Side-chain changes in a minibinder designed against a fasciclin domain-containing protein

The target was a fasciclin domain-containing protein from Leeuwenhoekiella: MKKIYNYLFLLILLISLGCSEDEAINVDLSQFESITERFPYADLTTNIAYDYYELLYSFDTPGNEELIVSEGSLCVNASNTDACIESFNMLETPFGFAGSCLPSYCFLYIKFQHGDNNTILNTPEQLLTFLGTIDTRSEAILWANANGYFHSLDIKEIGAIKATDDHFELLVSELVSGCLPYQSDQVHLRIDADGKITELDRAVYSYAKNSCI

The starting design was a 69-residue minibinder: MRHFDLDEMEEAIQKGEIRVDDDGRLRFPKDFFDPEDLELFEDLTDEGNGFVSVPLEEYFEVIRENFLR

A model of the two together, with the target as the first chain:
């Protein structure tokens, strides 16, 4: 056989190997708990004891909102209770610190009241300040979502959490490309108490050359 | 507009239900939108079997103008 055939076979093998280089994340799934709620955010430990706050999910069209969690008593420490309540109910925002639905845009945000102050939190920086430290599973998952990571309810490899003594680890997905190609990755995250996110590993989870969202 | 969570979107993509044709049209299931919202698309084609298509540029324009804030 001629040397040219040997090089051609070798080249074909190299191309094939390169095309199949998707590496699964090497992780022991038995150490993780599946995340089984769409909005697992009931256990937040805020930087201070606010008089009242609520986490809201805005979806579909303006004015469609779902209350996810609330804590405290609205306007109990305000100088004028009725004015405080009215001002709180009039708070609106066109965006939030996290979004999760497709093909449309939806988002999570917080309204809080403390004394005479009614405030919207709609950025990740504001959320981290509000939480203070990341010390619960709810906080870790919410913080990941605010940083562009999403969890599956059905697929543990992209929907799981492990708590350790001093940090959290998450298996989540990230949208890398929304159109031509569509690509989402599996991502293994570490989240520290100060909110630092460290990416420990990454692999392609879903790829579609000719798809868009 | 119907809401899709991450799992529903991934399933549709893996089944080939959302894709761009050679003509530059986005093909997707008709039931992604309520019937009233489908009327927002000017160049909508019924592809049969529960699918429709629109030019990809129109899809993003309609989404941006009507479903994003």
């Amino acid at each position: 056989m001629k040397k040219i055939y040997n090089y051609l076979f070798l080249l074909i093998l190299l191309i094939s190997l390169g095309c199949s280089e998707d590496e699964a994340i090497n992780v022991d799934l038995s150490q993780f708990e599946s995340i089984t709620e769409r909005f697992p955010y009931a256990d937040l430990t805020t930087n201070i004891a606010y008089d009242y706050y609520e986490l809201l999910y805005s979806f579909d069209t303006p004015g469609n909102e779902e209350l996810i969690v609330s804590e405290g008593s609205l306007c109990v420490n305000a100088s004028n209770t009725d004015a405080c309540i009215e001002s709180f109910n009039m708070l609106e925002t066109p965006f939030g610190f996290a979004g999760s639905c497709l093909p449309s845009y939806c988002f999570l945000y917080i309204k809080f009241q403390h004394g005479d102050n009614n405030t919207i939190l709609n950025t990740p920086e504001q959320l981290l300040t509000f939480l203070g430290t990341i010390d619960t599973r709810s906080e870790a998952i919410l913080w990941a979502n605010a940083n562009g990571y999403f969890h599956s309810l059905d697929i543990k490899e992209i929907g799981a959490i492990k708590a350790t003594d001093d940090h959290f680890e998450l298996l989540v997905s990230e949208l890398v490309s929304g159109c031509l190609p569509y690509q989402s990755d599996q991502v293994h995250l570490r989240i520290d108490a100060d909110g630092k996110i460290t990416e420990l590993d990454r692999a392609v989870y879903s790829y579609a050359k000719n798809s868009c969202i | 507009m119907r809401h899709f969570d991450l799992d529903e979107m991934e399933e549709a993509i893996q089944k080939g239900e959302i894709r761009v044709d050679d003509d530059g049209r986005l093909r997707f299931p008709k039931d992604f939108f309520d019937p009233e919202d489908l009327e927002l698309f000017e160049d909508l084609t019924d592809e049969g079997n529960g699918f429709v298509s629109v030019p990809l540029e129109e899809y993003f324009e309609v989404i941006r103008e009507n479903f994003l804030r």

The site included target strand residues such as S173, Y182 and S184, and loops around L102, S152, L180 and C212. The binder met it with its N-terminal loop, first strand, and first and third helices.

All structures and effects came from a prediction model, with nothing measured in the laboratory. Each trial altered the best design so far, called the template, and was compared with it.

The first trial changed F to H at position 4 and R to Y at position 19. Predicted binding improved, and both changes were kept. Loop residue 4 retained its backbone hydrogen bond to target L102 but stopped packing against L102 and P103, while strand residue 19 remained peripheral. These contacts did not explain the gain.

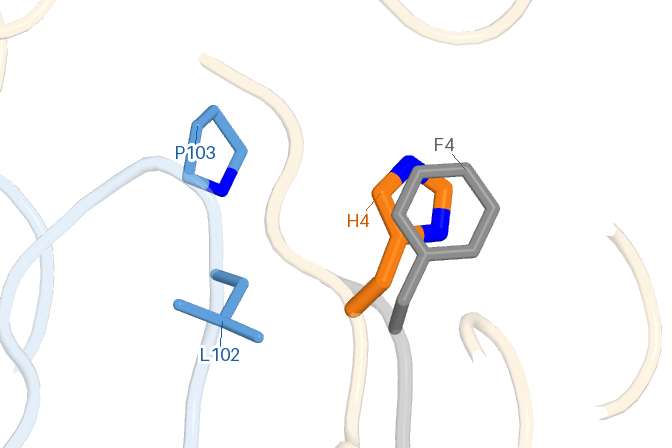
F to H at position 4 beside target L102 and P103, with the old side chain gray, the new one orange and target residues blue. Only one of the repeated predictions is pictured each time, with dashes for its possible hydrogen bonds; a bond that most other predictions lack is treated as absent in the text.

The second trial changed D to F at position 7, in the first helix. Predicted binding improved greatly, and this became the template. The aspartate had hydrogen-bonded to target S152 but lay near the like charge of target D154. The phenylalanine packed against target F150, H151, S152, I158 and S173. Covering this partly nonpolar patch and removing the repulsion probably outweighed the lost hydrogen bond.

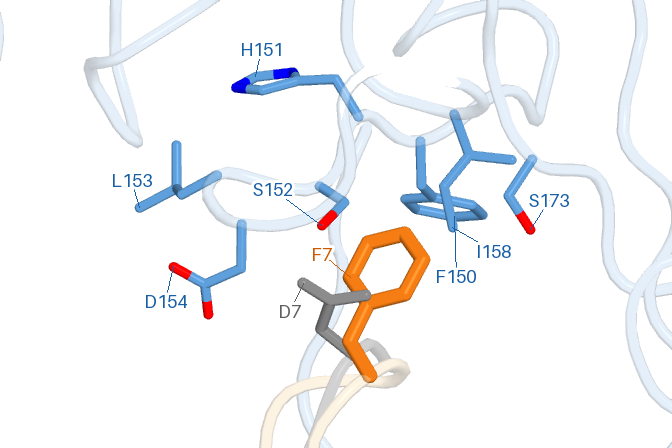
D to F at position 7, with target F150, H151, S152, D154, I158 and S173.

The third trial changed R to T at position 2 and L to G at position 56. The model rated binding much less likely, and the pose shifted. Loop residue 2 only grazed the target in either form, whereas L56, in the third helix, had packed against target C212. Glycine lost that contact and tends to destabilize helices, making it the likelier cause.

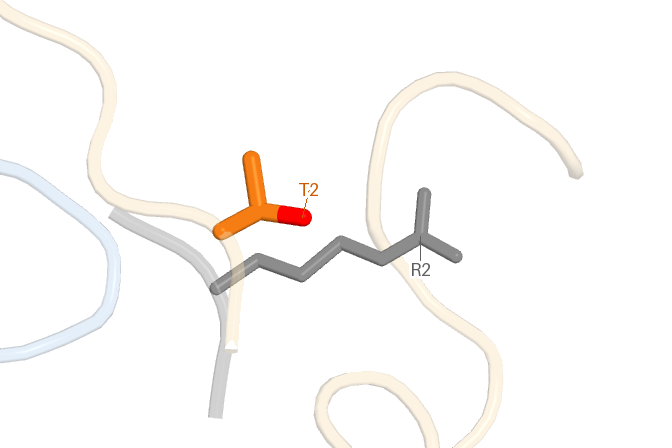
R to T at position 2, with no target residue near enough to be drawn.

The fourth trial changed I to L at position 18 and E to D at position 47. Predicted binding improved, and both loop changes joined the template. Residue 18 kept its backbone hydrogen bond to target S211, and residue 47 stayed off the interface. Binder L6 and L68 gained packing on target Y182 and S104, respectively, so the benefit may have been indirect.

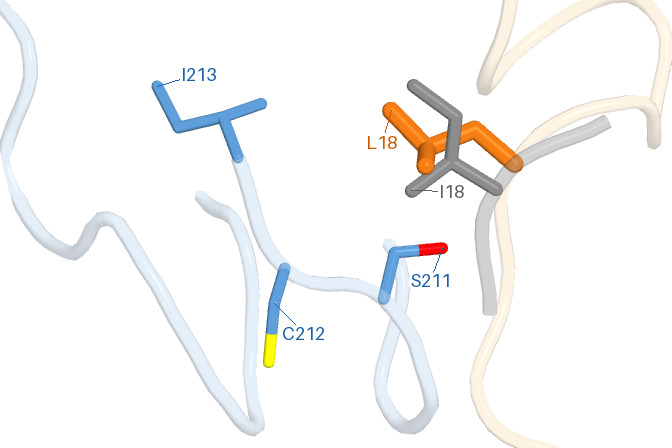
I to L at position 18, with target S211, C212 and I213.

The fifth trial changed E to F at position 10 and I to V at position 63. Predicted binding fell sharply, and the model could not place the binder reliably. E10, in the first helix, had hydrogen-bonded to target Y182 and S184, which a phenylalanine side chain cannot do. I63, in the third helix, had rested on target P103. Either change could have contributed.

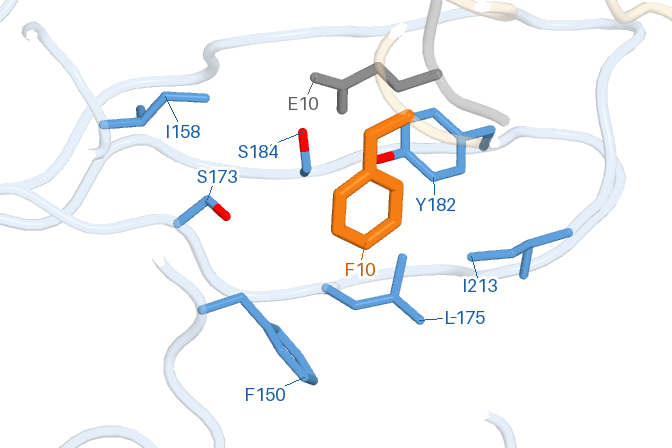
E to F at position 10, with target residues including L175, Y182 and S184.

The sixth trial changed F to E at position 33, in a loop. Predicted binding was reduced. The phenylalanine had lain against target P103, which the glutamate scarcely reached, and binder F67 also lost contact with that proline. A charged group was probably a poor partner for the nonpolar ring.

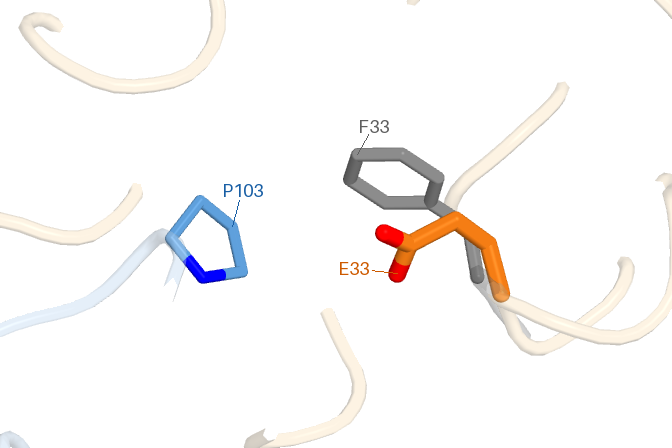
F to E at position 33, beside target P103.

The seventh trial changed E to V at position 10, L to I at 68 and R to K at 69. Binding became far less likely by the model, with no dependable pose. Valine could not supply the hydrogen bonds of E10. In the binder's tail, L68 had touched target S104, and R69 had contacted target D60, F107 and the T93 backbone, so the cause was not isolated.

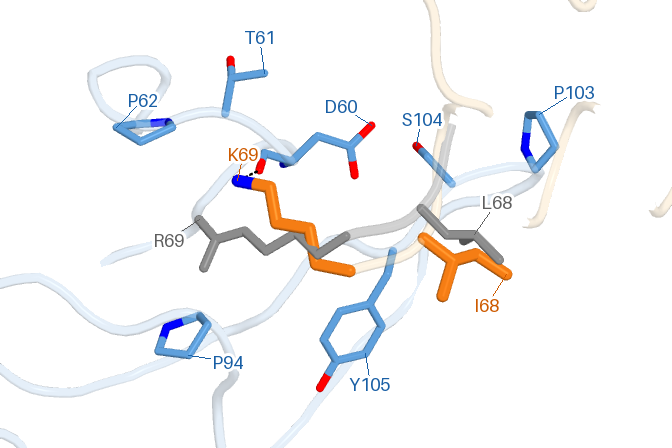
L to I at position 68 and R to K at 69, with target residues including D60, S104 and Y105.

The eighth trial changed M to Y at position 9, Q to R at 14 and S to T at 53. The result was more likely to bind, by the model, and became the template. In the first helix, Y9 packed against target L102 and I213 as methionine had, and R14 gave up a glancing contact. Strand residue 53 stayed away from the target. Binder H3 gained a hydrogen bond to target D60, which may have helped, but no single change could be credited.

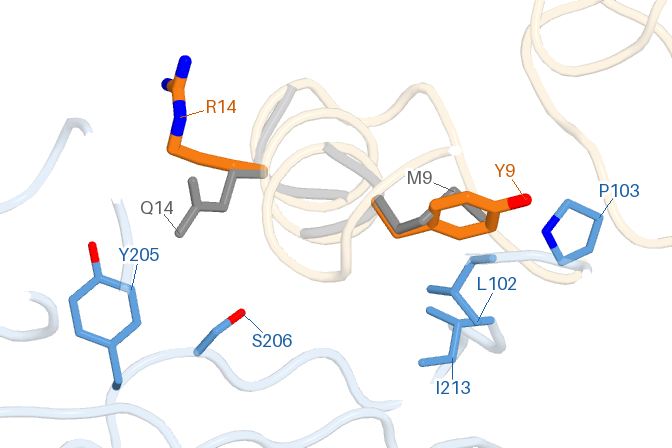
M to Y at position 9 and Q to R at 14, with target L102, P103, Y205, S206 and I213.

The ninth trial changed L to I at position 6 and Y to R at position 9. Predicted binding was essentially unchanged, and the template stood. Residue 6, in the first helix, traded target Y182 for F150, L175 and I213. Arginine still packed against target L102 and I213, suggesting that its long aliphatic stem could stand in for the ring.

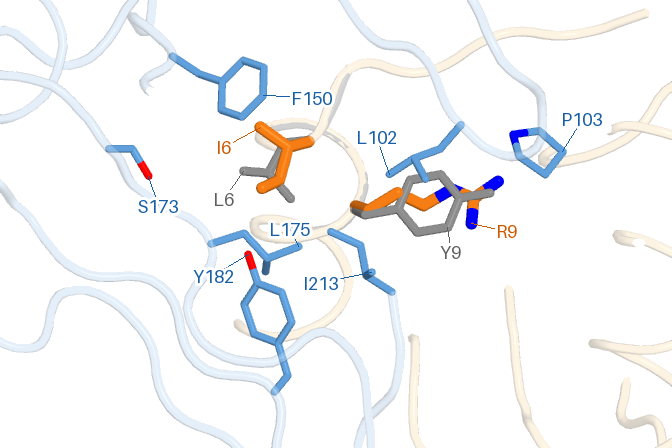
L to I at position 6 and Y to R at 9, with target residues including L102, F150, L175, Y182 and I213.

The tenth trial changed V to W at position 20, in the first strand. Predicted binding was greatly reduced. Tryptophan kept the backbone hydrogen bond to target N210 and the contact with L180, but no longer packed against N210. Binder L56 also lost target C212, and H3 its bond to target D60. The large ring probably fitted poorly where compact valine had sat.

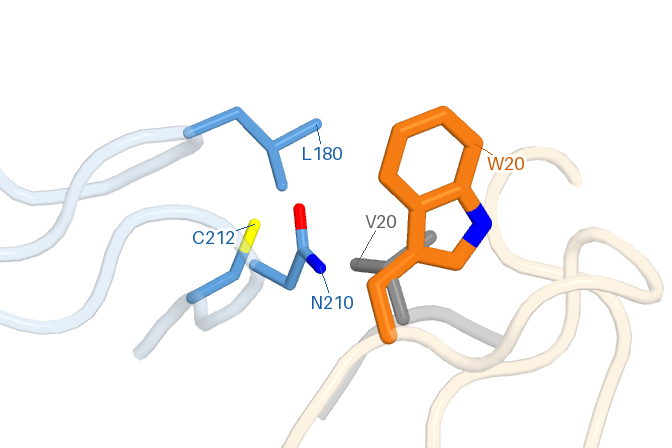
V to W at position 20, with target L180, N210 and C212.

The eleventh trial changed F to A at position 7 and F to L at position 60. A large drop in predicted binding followed. Alanine left the patch around target F150 and I158 uncovered. In the third helix, L60 retained target C179 but lost C212. Both smaller side chains gave up packing, and both may have mattered.

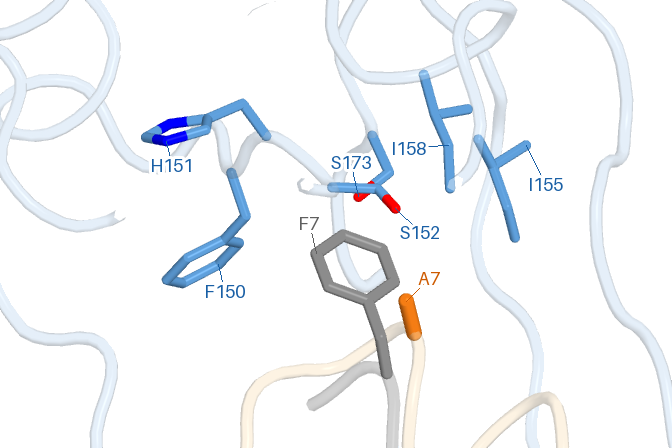
F to A at position 7, with target residues including F150, S152 and I158.

The twelfth trial changed E to S at position 10 and I to V at position 63. The model judged this design much less likely to bind. V63 still packed against target P103, whereas serine made neither hydrogen bond to target Y182 and S184. This pointed to position 10, where serine was probably too short.

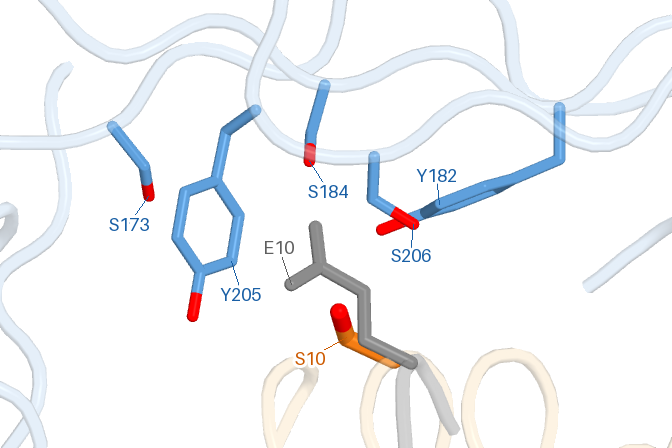
E to S at position 10, with target Y182, S184, Y205 and S206.

The thirteenth trial changed F to H at position 7, F to Y at 60 and I to N at 63. Predicted binding was strongly reduced. The smaller, more polar histidine kept only target S152 from the patch that F7 had covered. Y60 exchanged target C212 for I213, hydrogen-bonding to its backbone, and N63 nearly lost target P103. The new bond apparently did not repay the lost packing.

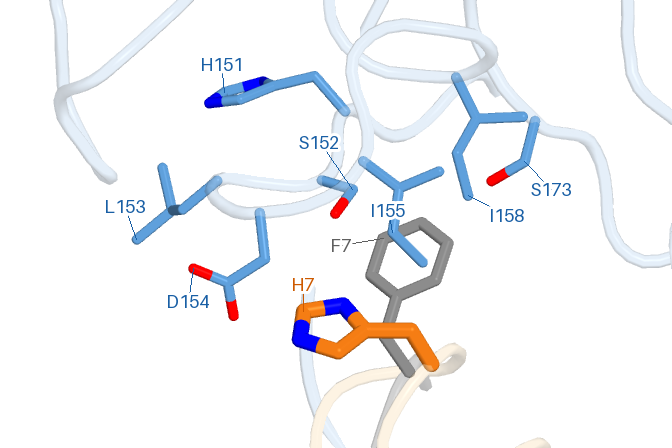
F to H at position 7, with target residues including H151, S152 and I158.

The fourteenth trial changed H to R at position 3, E to T at 10 and L to Q at 68. By the model, binding was far less likely. Loop residue 3 replaced its hydrogen bond to target D60 with a salt bridge. However, threonine bonded to target Y182 without S184, and glutamine left target S104 and Y105. These losses probably outweighed any benefit from the charge pair.

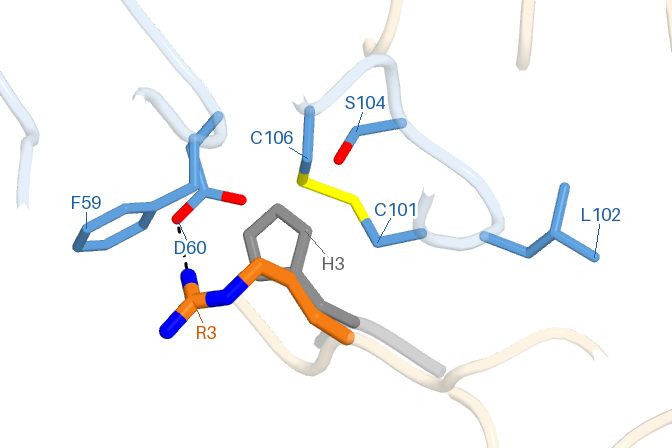
H to R at position 3, with target residues including F59, D60, C101 and C106.

The fifteenth trial changed V to H at position 20 and L to S at position 68. Predicted binding dropped steeply. Like tryptophan, histidine preserved the backbone bond to target N210 but lost the packing against it. Serine made no lasting contact where leucine had lain on target S104 and Y105. Either loss could have been responsible.

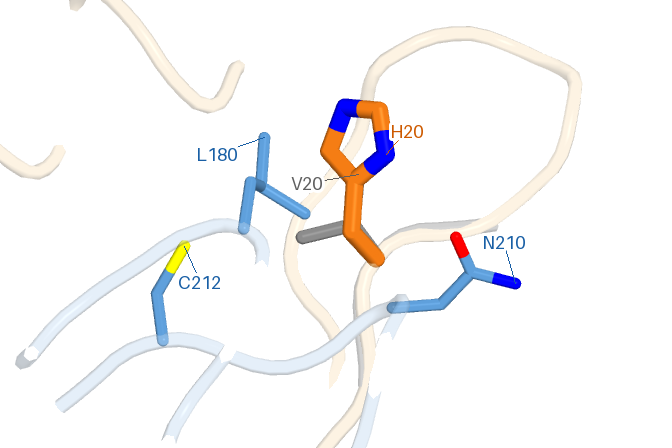
V to H at position 20, with target L180, N210 and C212.

The best design came from the eighth trial and carried H4, F7, Y9, R14, L18, Y19, D47 and T53. It had a confidently modelled interface and was predicted to be far more likely to bind than the start: MRHHDLFEYEEAIRKGELYVDDDGRLRFPKDFFDPEDLELFEDLTDDGNGFVTVPLEEYFEVIRENFLR

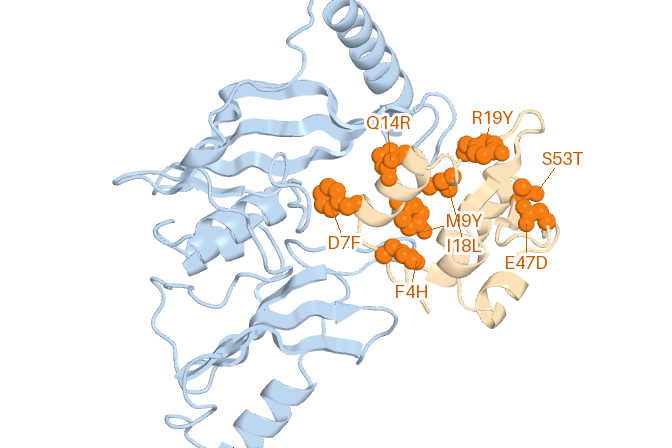
The final complex, with the target pale blue, the binder pale orange and side chains that differ from the start as orange spheres.

The predictions favored a large nonpolar ring at binder position 7, against target F150 and I158, over an acidic, small or polar side chain. They favored glutamate at 10, reaching both target Y182 and S184, although every replacement came with other changes. Position 20 was best served by compact valine rather than a ring, and 33 by phenylalanine rather than a charge against target P103.

On less direct evidence, the model favored keeping hydrophobic L56 and F60 against target C212, I63 against P103, and L68 against S104 and Y105, and avoiding small or polar replacements. Position 9 accepted varied long side chains. Backbone hydrogen bonds from binder positions 4, 18 and 20 to target L102, S211 and N210 completed the interface, but needed well-fitting side chains around them.